A nanobody against the W2 domain of eIF2B epsilon

The site on the W2 domain of Schizosaccharomyces pombe translation initiation factor eIF2B subunit epsilon posed a problem of mixed chemistry. Its helices displayed aromatic and aliphatic side chains among many glutamates, so a binder had to cover nonpolar surface while leaving the nearby carboxylates with water or polar partners.

Target sequence: DFDEGDFNKEAQQSLERAFEENHQIDIAALELNTLRMAMNANYHEVRSAIVLALLRRIMHLDVSPKEALAKVMTRWGPLLAKLTFSHEEQVDNVLTLQKYCVRLSMTRHFLQLLGYFYQLEIAEENAIQEWYSDPRSSEGELAALRDAGGKQFVDWLNTAESESESE

Starting nanobody, the first working design: ELQLVESGGGLVQAGGSLTVSCAASGFTVTNYSMHWSRQAPGKERELVATIIMDWLITYADTVKGRFTISRDNAKNTLYLQMNSLKPEDTAMYYCARKVRGSGGRYYWGQGTQVTVSG

The predicted pose of the binder on its target:
Amino acid sequence: DFDEGDFNKEAQQSLERAFEENHQIDIAALELNTLRMAMNANYHEVRSAIVLALLRRIMHLDVSPKEALAKVMTRWGPLLAKLTFSHEEQVDNVLTLQKYCVRLSMTRHFLQLLGYFYQLEIAEENAIQEWYSDPRSSEGELAALRDAGGKQFVDWLNTAESESESE
Amino acid sequence: ELQLVESGGGLVQAGGSLTVSCAASGFTVTNYSMHWSRQAPGKERELVATIIMDWLITYADTVKGRFTISRDNAKNTLYLQMNSLKPEDTAMYYCARKVRGSGGRYYWGQGTQVTVSG
């Protein structure tokens, strides 16, 4: 029920194995879905486990933070995208990222991670805008991320807002 | 009207360098996620490099360290500088802009051919 419960523990082990054995995205997703069904978890718990696993993998790589972010997100971020099915789940993905960045003391990376979420369509423009306006994004320690990296990204999005897309 | 026009492709010897350009009109390149992709004969289109804002740049593992994506905001142009070229880099190179909103769509240019001999 919490991201540190029985499902999350098992999901971390499954994801760590997939990372080490370089499984295909489709296979890693199948493994997680099988576990989800066996343990009666929901897709929010699956996506939360993926976010945690990605962040832990980034922390573990013995390379520069920029290189670790790029390697992990470009290779494994698509797994999260594959298991995100709606606008509401995209908003949830950003909130989950925000919460784990605080928990893992990775707040300095939030802007870059949000950029990868956008690039990989884990959270599209309208979901990021909705996340920014959602009161949950400014609760407690989360507000600092929203007001710094979050604001920077949203300001960038709004700079292009007046340009025509109908051409 | 939105347009992306690639240029600068050609024939180059293995080990050589080439820069391809993408002139954009109808939008400002700095306000969008932009990328270069390539497609070799008989293969699927492969993402080569992306740029979001001035600081989030990513590369495919096959080109990292050899290729550099950049843009010139005054000319509204995206570049891909390719060094240490190999025969396997031979492909049609396309620039693309992410469509705003949902759906994960891109506007694509017509492509420019890069052929690496040797």

Residues are numbered sequentially along each chain, not by an antibody scheme. All structures and binding outcomes came from computed predictions, and none was measured.

Binding was first evaluated for T30F with M53I, which together neither helped nor hurt in the prediction. In CDR1, residue 30 bonded to target Trp156 through its backbone, which phenylalanine could do as well as threonine. In CDR2, Ile53 stayed against target Trp156 but lacked methionine's reach to Phe153. The starting sequence remained the working design.

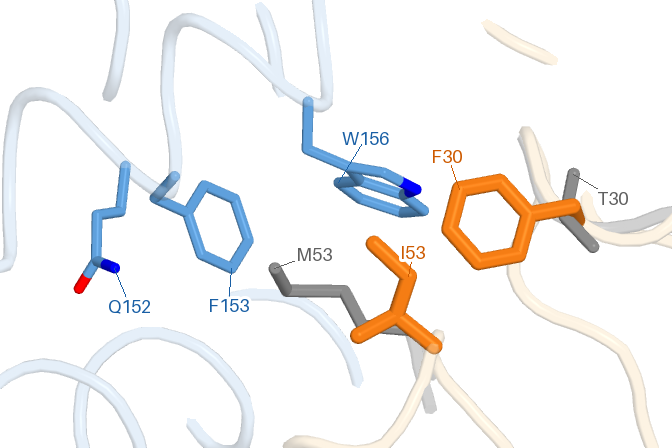
T30F and M53I are shown near target Gln152, Phe153 and Trp156, with old side chains in gray, new ones in orange and target residues in blue. Each close-up shows one of several predicted models, with close polar atoms joined by dashes; the description keeps to bonds found in a majority of the models.

T58H with S102H slightly weakened predicted binding and was not kept. Thr58 in CDR2 had rested against target Tyr116 and Thr74, and histidine retained only the latter. His102 in CDR3 gained a hydrogen bond to target Glu167, which apparently did not offset losses that included contacts made by binder Ile52 and Met53.

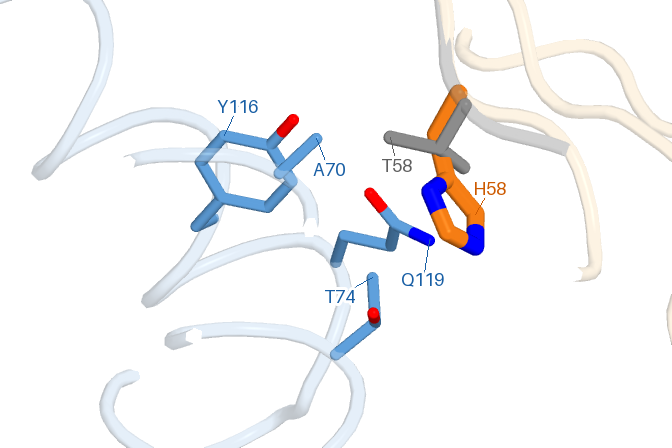
T58H is shown with target Ala70, Thr74, Tyr116 and Gln119.

Our calculations indicated that I52S with K98H strongly disfavored complex formation, and the candidate could not be placed reliably on the target. Ile52 in CDR2 had lain against target Gln119 and Trp156, while Lys98 in CDR3 had touched target Tyr118 and formed a salt bridge with Glu121. The pair removed nonpolar bulk and a positive charge at once, so either could have been responsible.

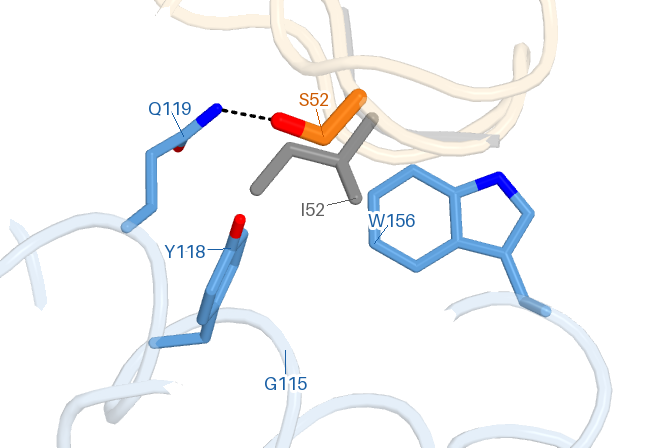
I52S is shown with target Gly115, Tyr118, Gln119 and Trp156.

Predicted binding after F27R with Y106N was essentially unchanged. In CDR1, Phe27 had only grazed target Glu163, whereas arginine formed a salt bridge with target Glu167. Residue 106 in CDR3 made no lasting contact in either form. The loss of the bridge from binder Arg97 to target Glu165 may have cancelled the gain, and neither edit was retained.

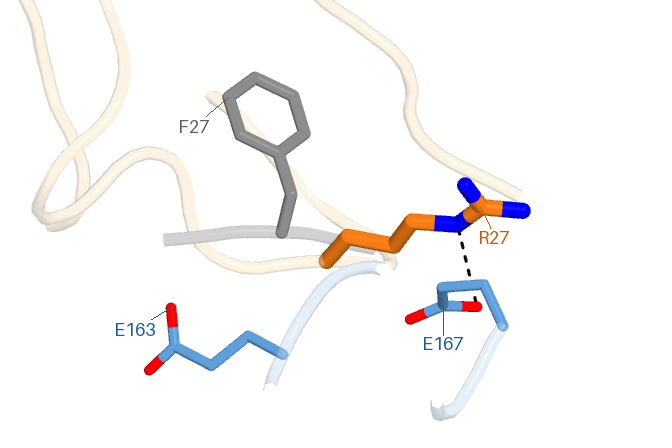
F27R is shown with target Glu163 and Glu167.

With I52H and G104K, predicted binding weakened sharply, leaving no trustworthy complex to inspect. Histidine put a polar ring where binder Ile52 had met target Trp156. Lysine replaced a CDR3 glycine whose backbone had bonded to target Glu121, and it may have restricted the loop's shape. The two effects could not be separated.

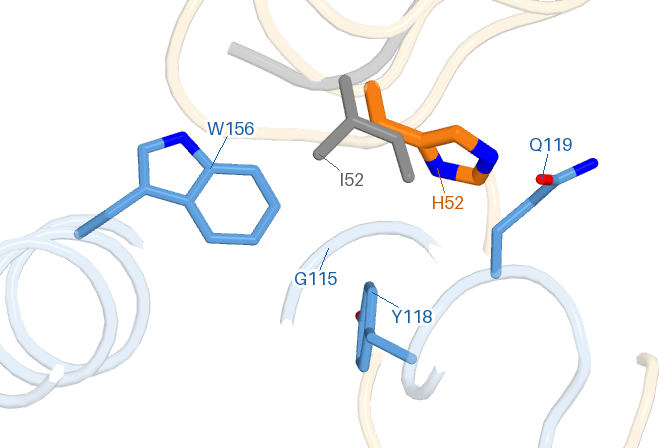
I52H is shown with target Gly115, Tyr118, Gln119 and Trp156.

Predicted affinity following S102R stayed level with that of the working design, and the edit was left out. Binder Ser102 had scarcely reached target Glu124, and arginine found no stable partner. Simply adding positive charge near this acidic surface seemed insufficient.

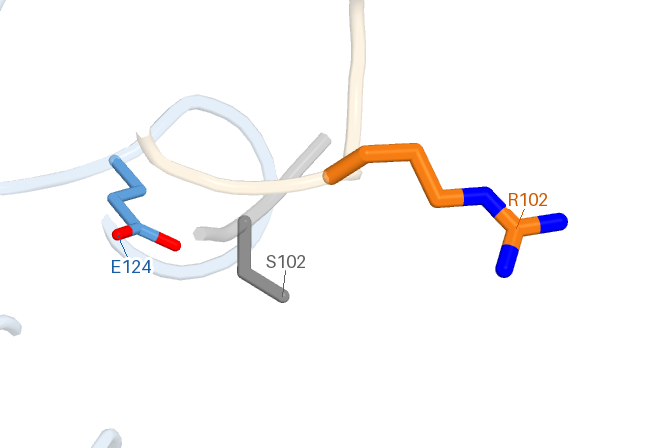
S102R is shown with target Glu124.

Binding was next modelled for R100H with S102H, which neither helped nor hurt. Arg100 in CDR3 had formed a salt bridge with target Glu125 and a hydrogen bond to the backbone of Leu157. His100 instead hydrogen-bonded to target Glu125 and touched Ala160, while binder His102 stayed peripheral. Binder Lys98 switched its salt bridge from target Glu121 to Glu125, perhaps compensating for the missing arginine. The working design stood.

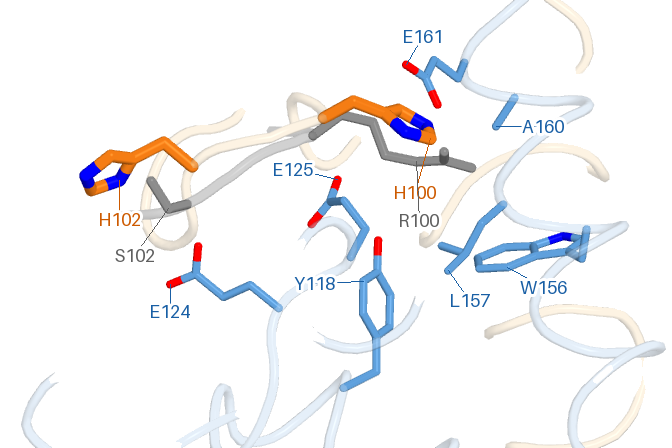
R100H and S102H are shown with target residues including Glu124, Glu125, Leu157 and Ala160.

K98H with G103N weakened predicted binding. Asn103 in CDR3 hydrogen-bonded to target Glu124 and lay against it, but His98 only brushed target Tyr118 and Glu121, and binder Gly101 lost its backbone bond to target Glu125. Histidine is shorter than lysine and mostly neutral, so the loss of lysine's reach and charge was a plausible cause, although the pairing left this unproven.

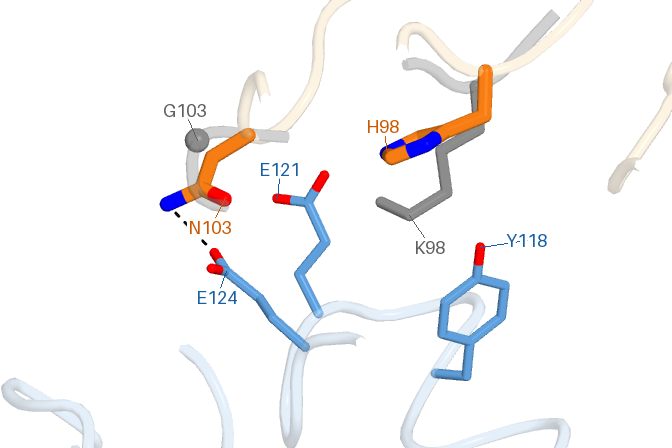
K98H and G103N are shown with target Tyr118, Glu121 and Glu124.

The calculations indicated that I52Y alone strongly disfavored complex formation, again with no dependable binding geometry. Candidates carrying serine, histidine and tyrosine at binder position 52 had now all fared badly, and this one isolated the position. The space beside target Gln119 and Trp156 probably required a compact nonpolar side chain, with serine too small and the rings too polar or poorly shaped.

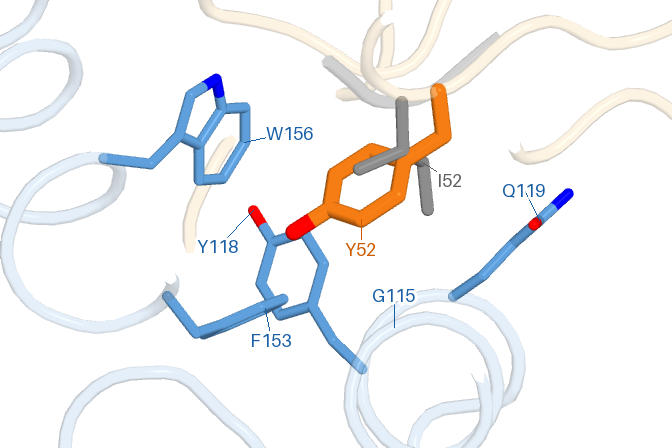
I52Y is shown with target Gly115, Tyr118, Gln119, Phe153 and Trp156.

Binding after S102N with Y106H was computed to be about the same, so the pair was not adopted. Binder Asn102 gained a hydrogen bond to target Glu167, while His106, like the tyrosine before it, had no consistent partner. New CDR1 hydrogen bonds appeared, but binder Thr28 lost its bond to target Glu163 and binder Met53 left target Phe153, suggesting an even exchange.

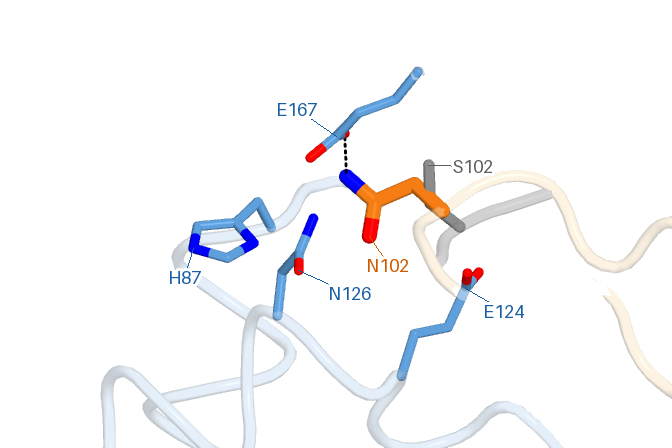
S102N is shown with target His87, Glu124, Asn126 and Glu167.

With W55F and R100L, predicted binding improved, and this candidate became the working design. In CDR2, Phe55 preserved tryptophan's contacts with target Leu111 and Gln112. Leu100 exchanged arginine's polar bonds for packing against target Glu125, Ala160 and Glu161, and binder Arg97 and Lys98 also lost salt bridges. The contacts did not readily explain the gain, though the smaller ring may have fitted the helix better.

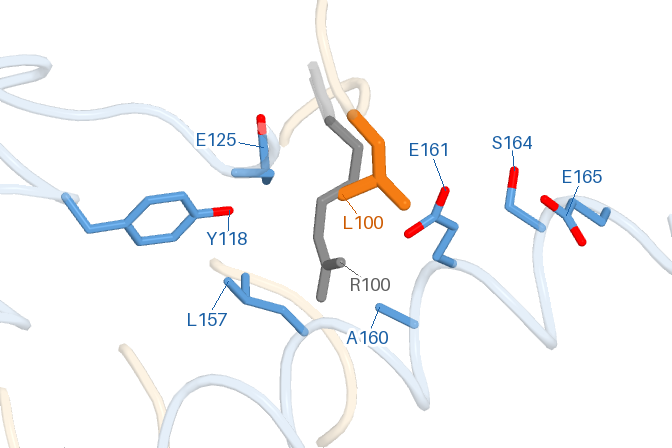
R100L is shown with target residues including Glu125, Leu157, Ala160 and Glu161.

Following T28K, modelled affinity was maintained relative to the new working design. This CDR1 residue kept its backbone bond to target Glu163, while threonine's side-chain hydrogen bond gave way to simple packing. Lysine formed no salt bridge despite the neighboring acid, and it was not carried forward.

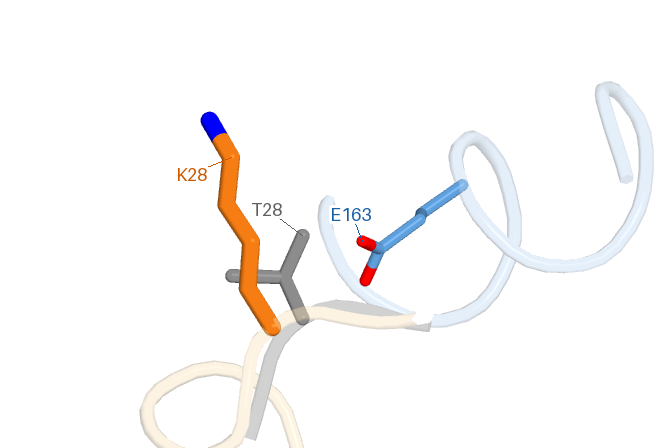
T28K is shown with target Glu163.

Binding was evaluated for L56F with T58F, which helped in the prediction, and both CDR2 edits entered the working design. Leu56 had covered target Gly115 and Tyr116, and phenylalanine extended that coverage to Gln112 and Gln119. Phe58 gave up threonine's hydrogen bond to target Gln119 but lay against Thr74, Tyr116 and Gln119, while binder Thr50 picked up a bond to that glutamine. The broad rings probably buried more helical surface without leaving the amide unpaired, although neither was tested alone.

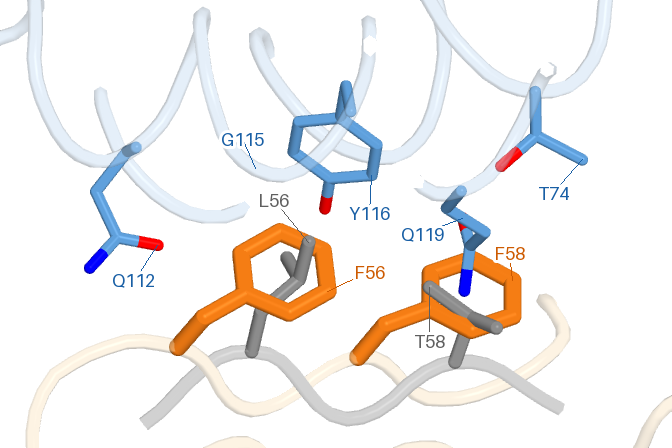
L56F and T58F are shown with target Thr74, Gln112, Gly115, Tyr116 and Gln119.

V99I with R105G weakened computed binding and was dropped. In CDR3, residue 99 only skimmed target Glu125 and residue 105 had no steady partner, before or after. Elsewhere, binder Gly101 lost its backbone bond to target Glu125, and binder Phe55 and Phe58 lost some packing. An indirect change in loop shape or flexibility was one possible explanation.

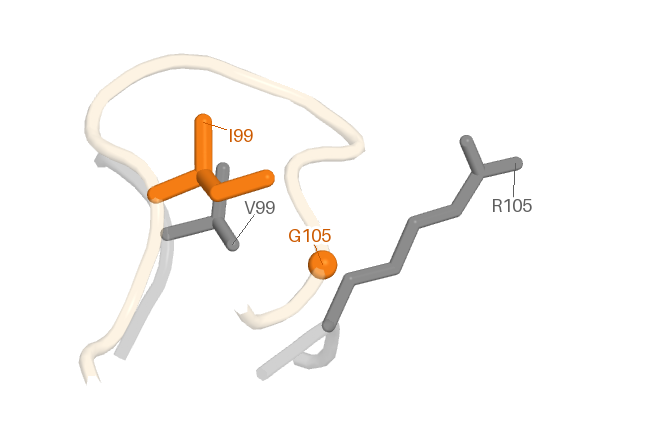
V99I and R105G are shown, with no target residue near enough to draw.

Our calculations indicated that T30S disfavored complex formation, so threonine stayed. Serine preserved the backbone bond to target Trp156, leaving no clear local explanation. Binder Tyr32 lost contact with target Ala160 and binder Phe58 with target Gln119, though other contacts formed. Since phenylalanine had been tolerated here in an earlier pair, some bulk beyond serine's may have helped to support CDR1.

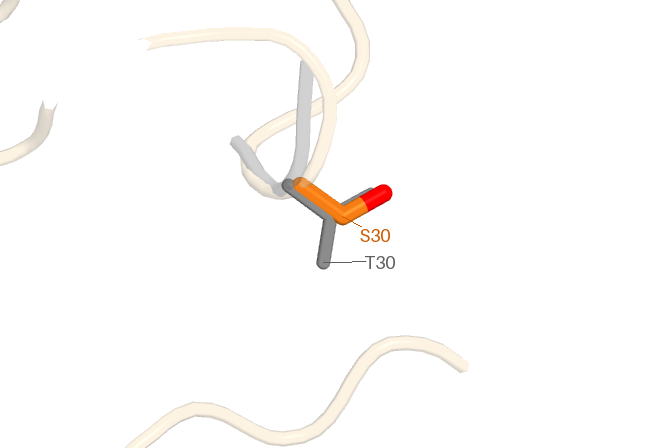
T30S is shown, with no target residue near enough to draw.

Predicted binding after G103P with Y106H was improved, and both edits joined the working design. Binder Gly103 had by then been making only glancing contact with target Glu121 and Glu124. Proline settled against target Glu124, and binder Lys98 gained a salt bridge to the same residue. Binder His106 still made no lasting contact, so stiffening of CDR3 by proline was an attractive explanation, but no candidate isolated it.

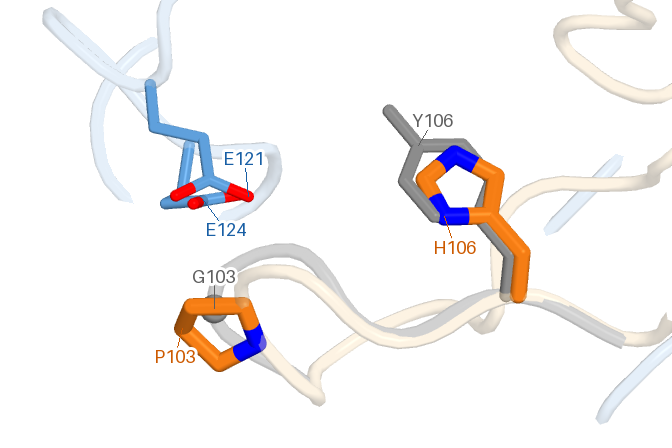
G103P and Y106H are shown with target Glu121 and Glu124.

With L100R, predicted binding improved slightly, and the original arginine returned to the working design. It kept leucine's contacts with target Glu125 and Ala160, and recovered both packing against Leu157 and the hydrogen bond to its backbone. Binder Lys98 also shifted a salt bridge from target Glu125 to Glu121. Arginine seemed useful for its long stem and hydrogen-bonding tip. The reversal also suggested that W55F had driven the earlier joint gain, although the surrounding sequence had since changed.

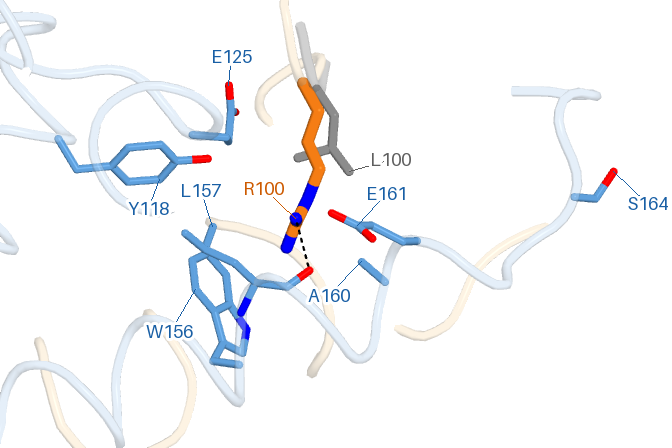
L100R is shown with target residues including Glu125, Trp156, Leu157 and Ala160.

That candidate was the best overall, differing from the start by W55F, L56F, T58F, G103P and Y106H. It was predicted to bind far better than the starting nanobody, with a confidently modelled interface.

Final sequence: ELQLVESGGGLVQAGGSLTVSCAASGFTVTNYSMHWSRQAPGKERELVATIIMDFFIFYADTVKGRFTISRDNAKNTLYLQMNSLKPEDTAMYYCARKVRGSPGRHYWGQGTQVTVSG

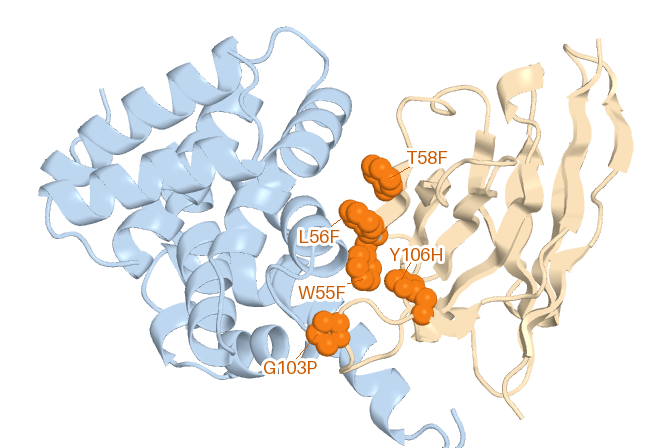
The final complex is shown with the target in pale blue, the binder in pale orange and the side chains that differ from the start as orange spheres.

For this target, the predictions favored a nonpolar CDR2 spread across the helices. Binder Ile52, which finished against target Tyr118 and Trp156, was the clearest residue to preserve. Phenylalanines suited the positions nearby, with Phe55 against target Leu111, Gln152, Phe153 and Trp156, Phe56 over target Gly115, Tyr116 and Gln119, and Phe58 against target Thr74 and Tyr116.

Around that core, the predictions favored polar groups with specific partners. Binder Lys98 supplied a long cationic side chain for target Glu121 and Glu124, with binder Pro103 alongside and the backbones of binder Gly101 and Gly104 bonding to the acids. Binder position 100 was more tolerant, with arginine slightly preferred to leucine. CDR1 held target Glu163 through its Thr28, Asn31 and Tyr32, and framework Asp61 and Lys64 paired with target Lys71 and Glu67, respectively. The predictions argued against small polar residues or rings at binder position 52, against serine at 30 and, less certainly, against histidine at 98 or 58. They also disfavored V99I combined with R105G, and gave no reason to add positive charge at binder positions 27, 28 or 102 merely because the target was acidic.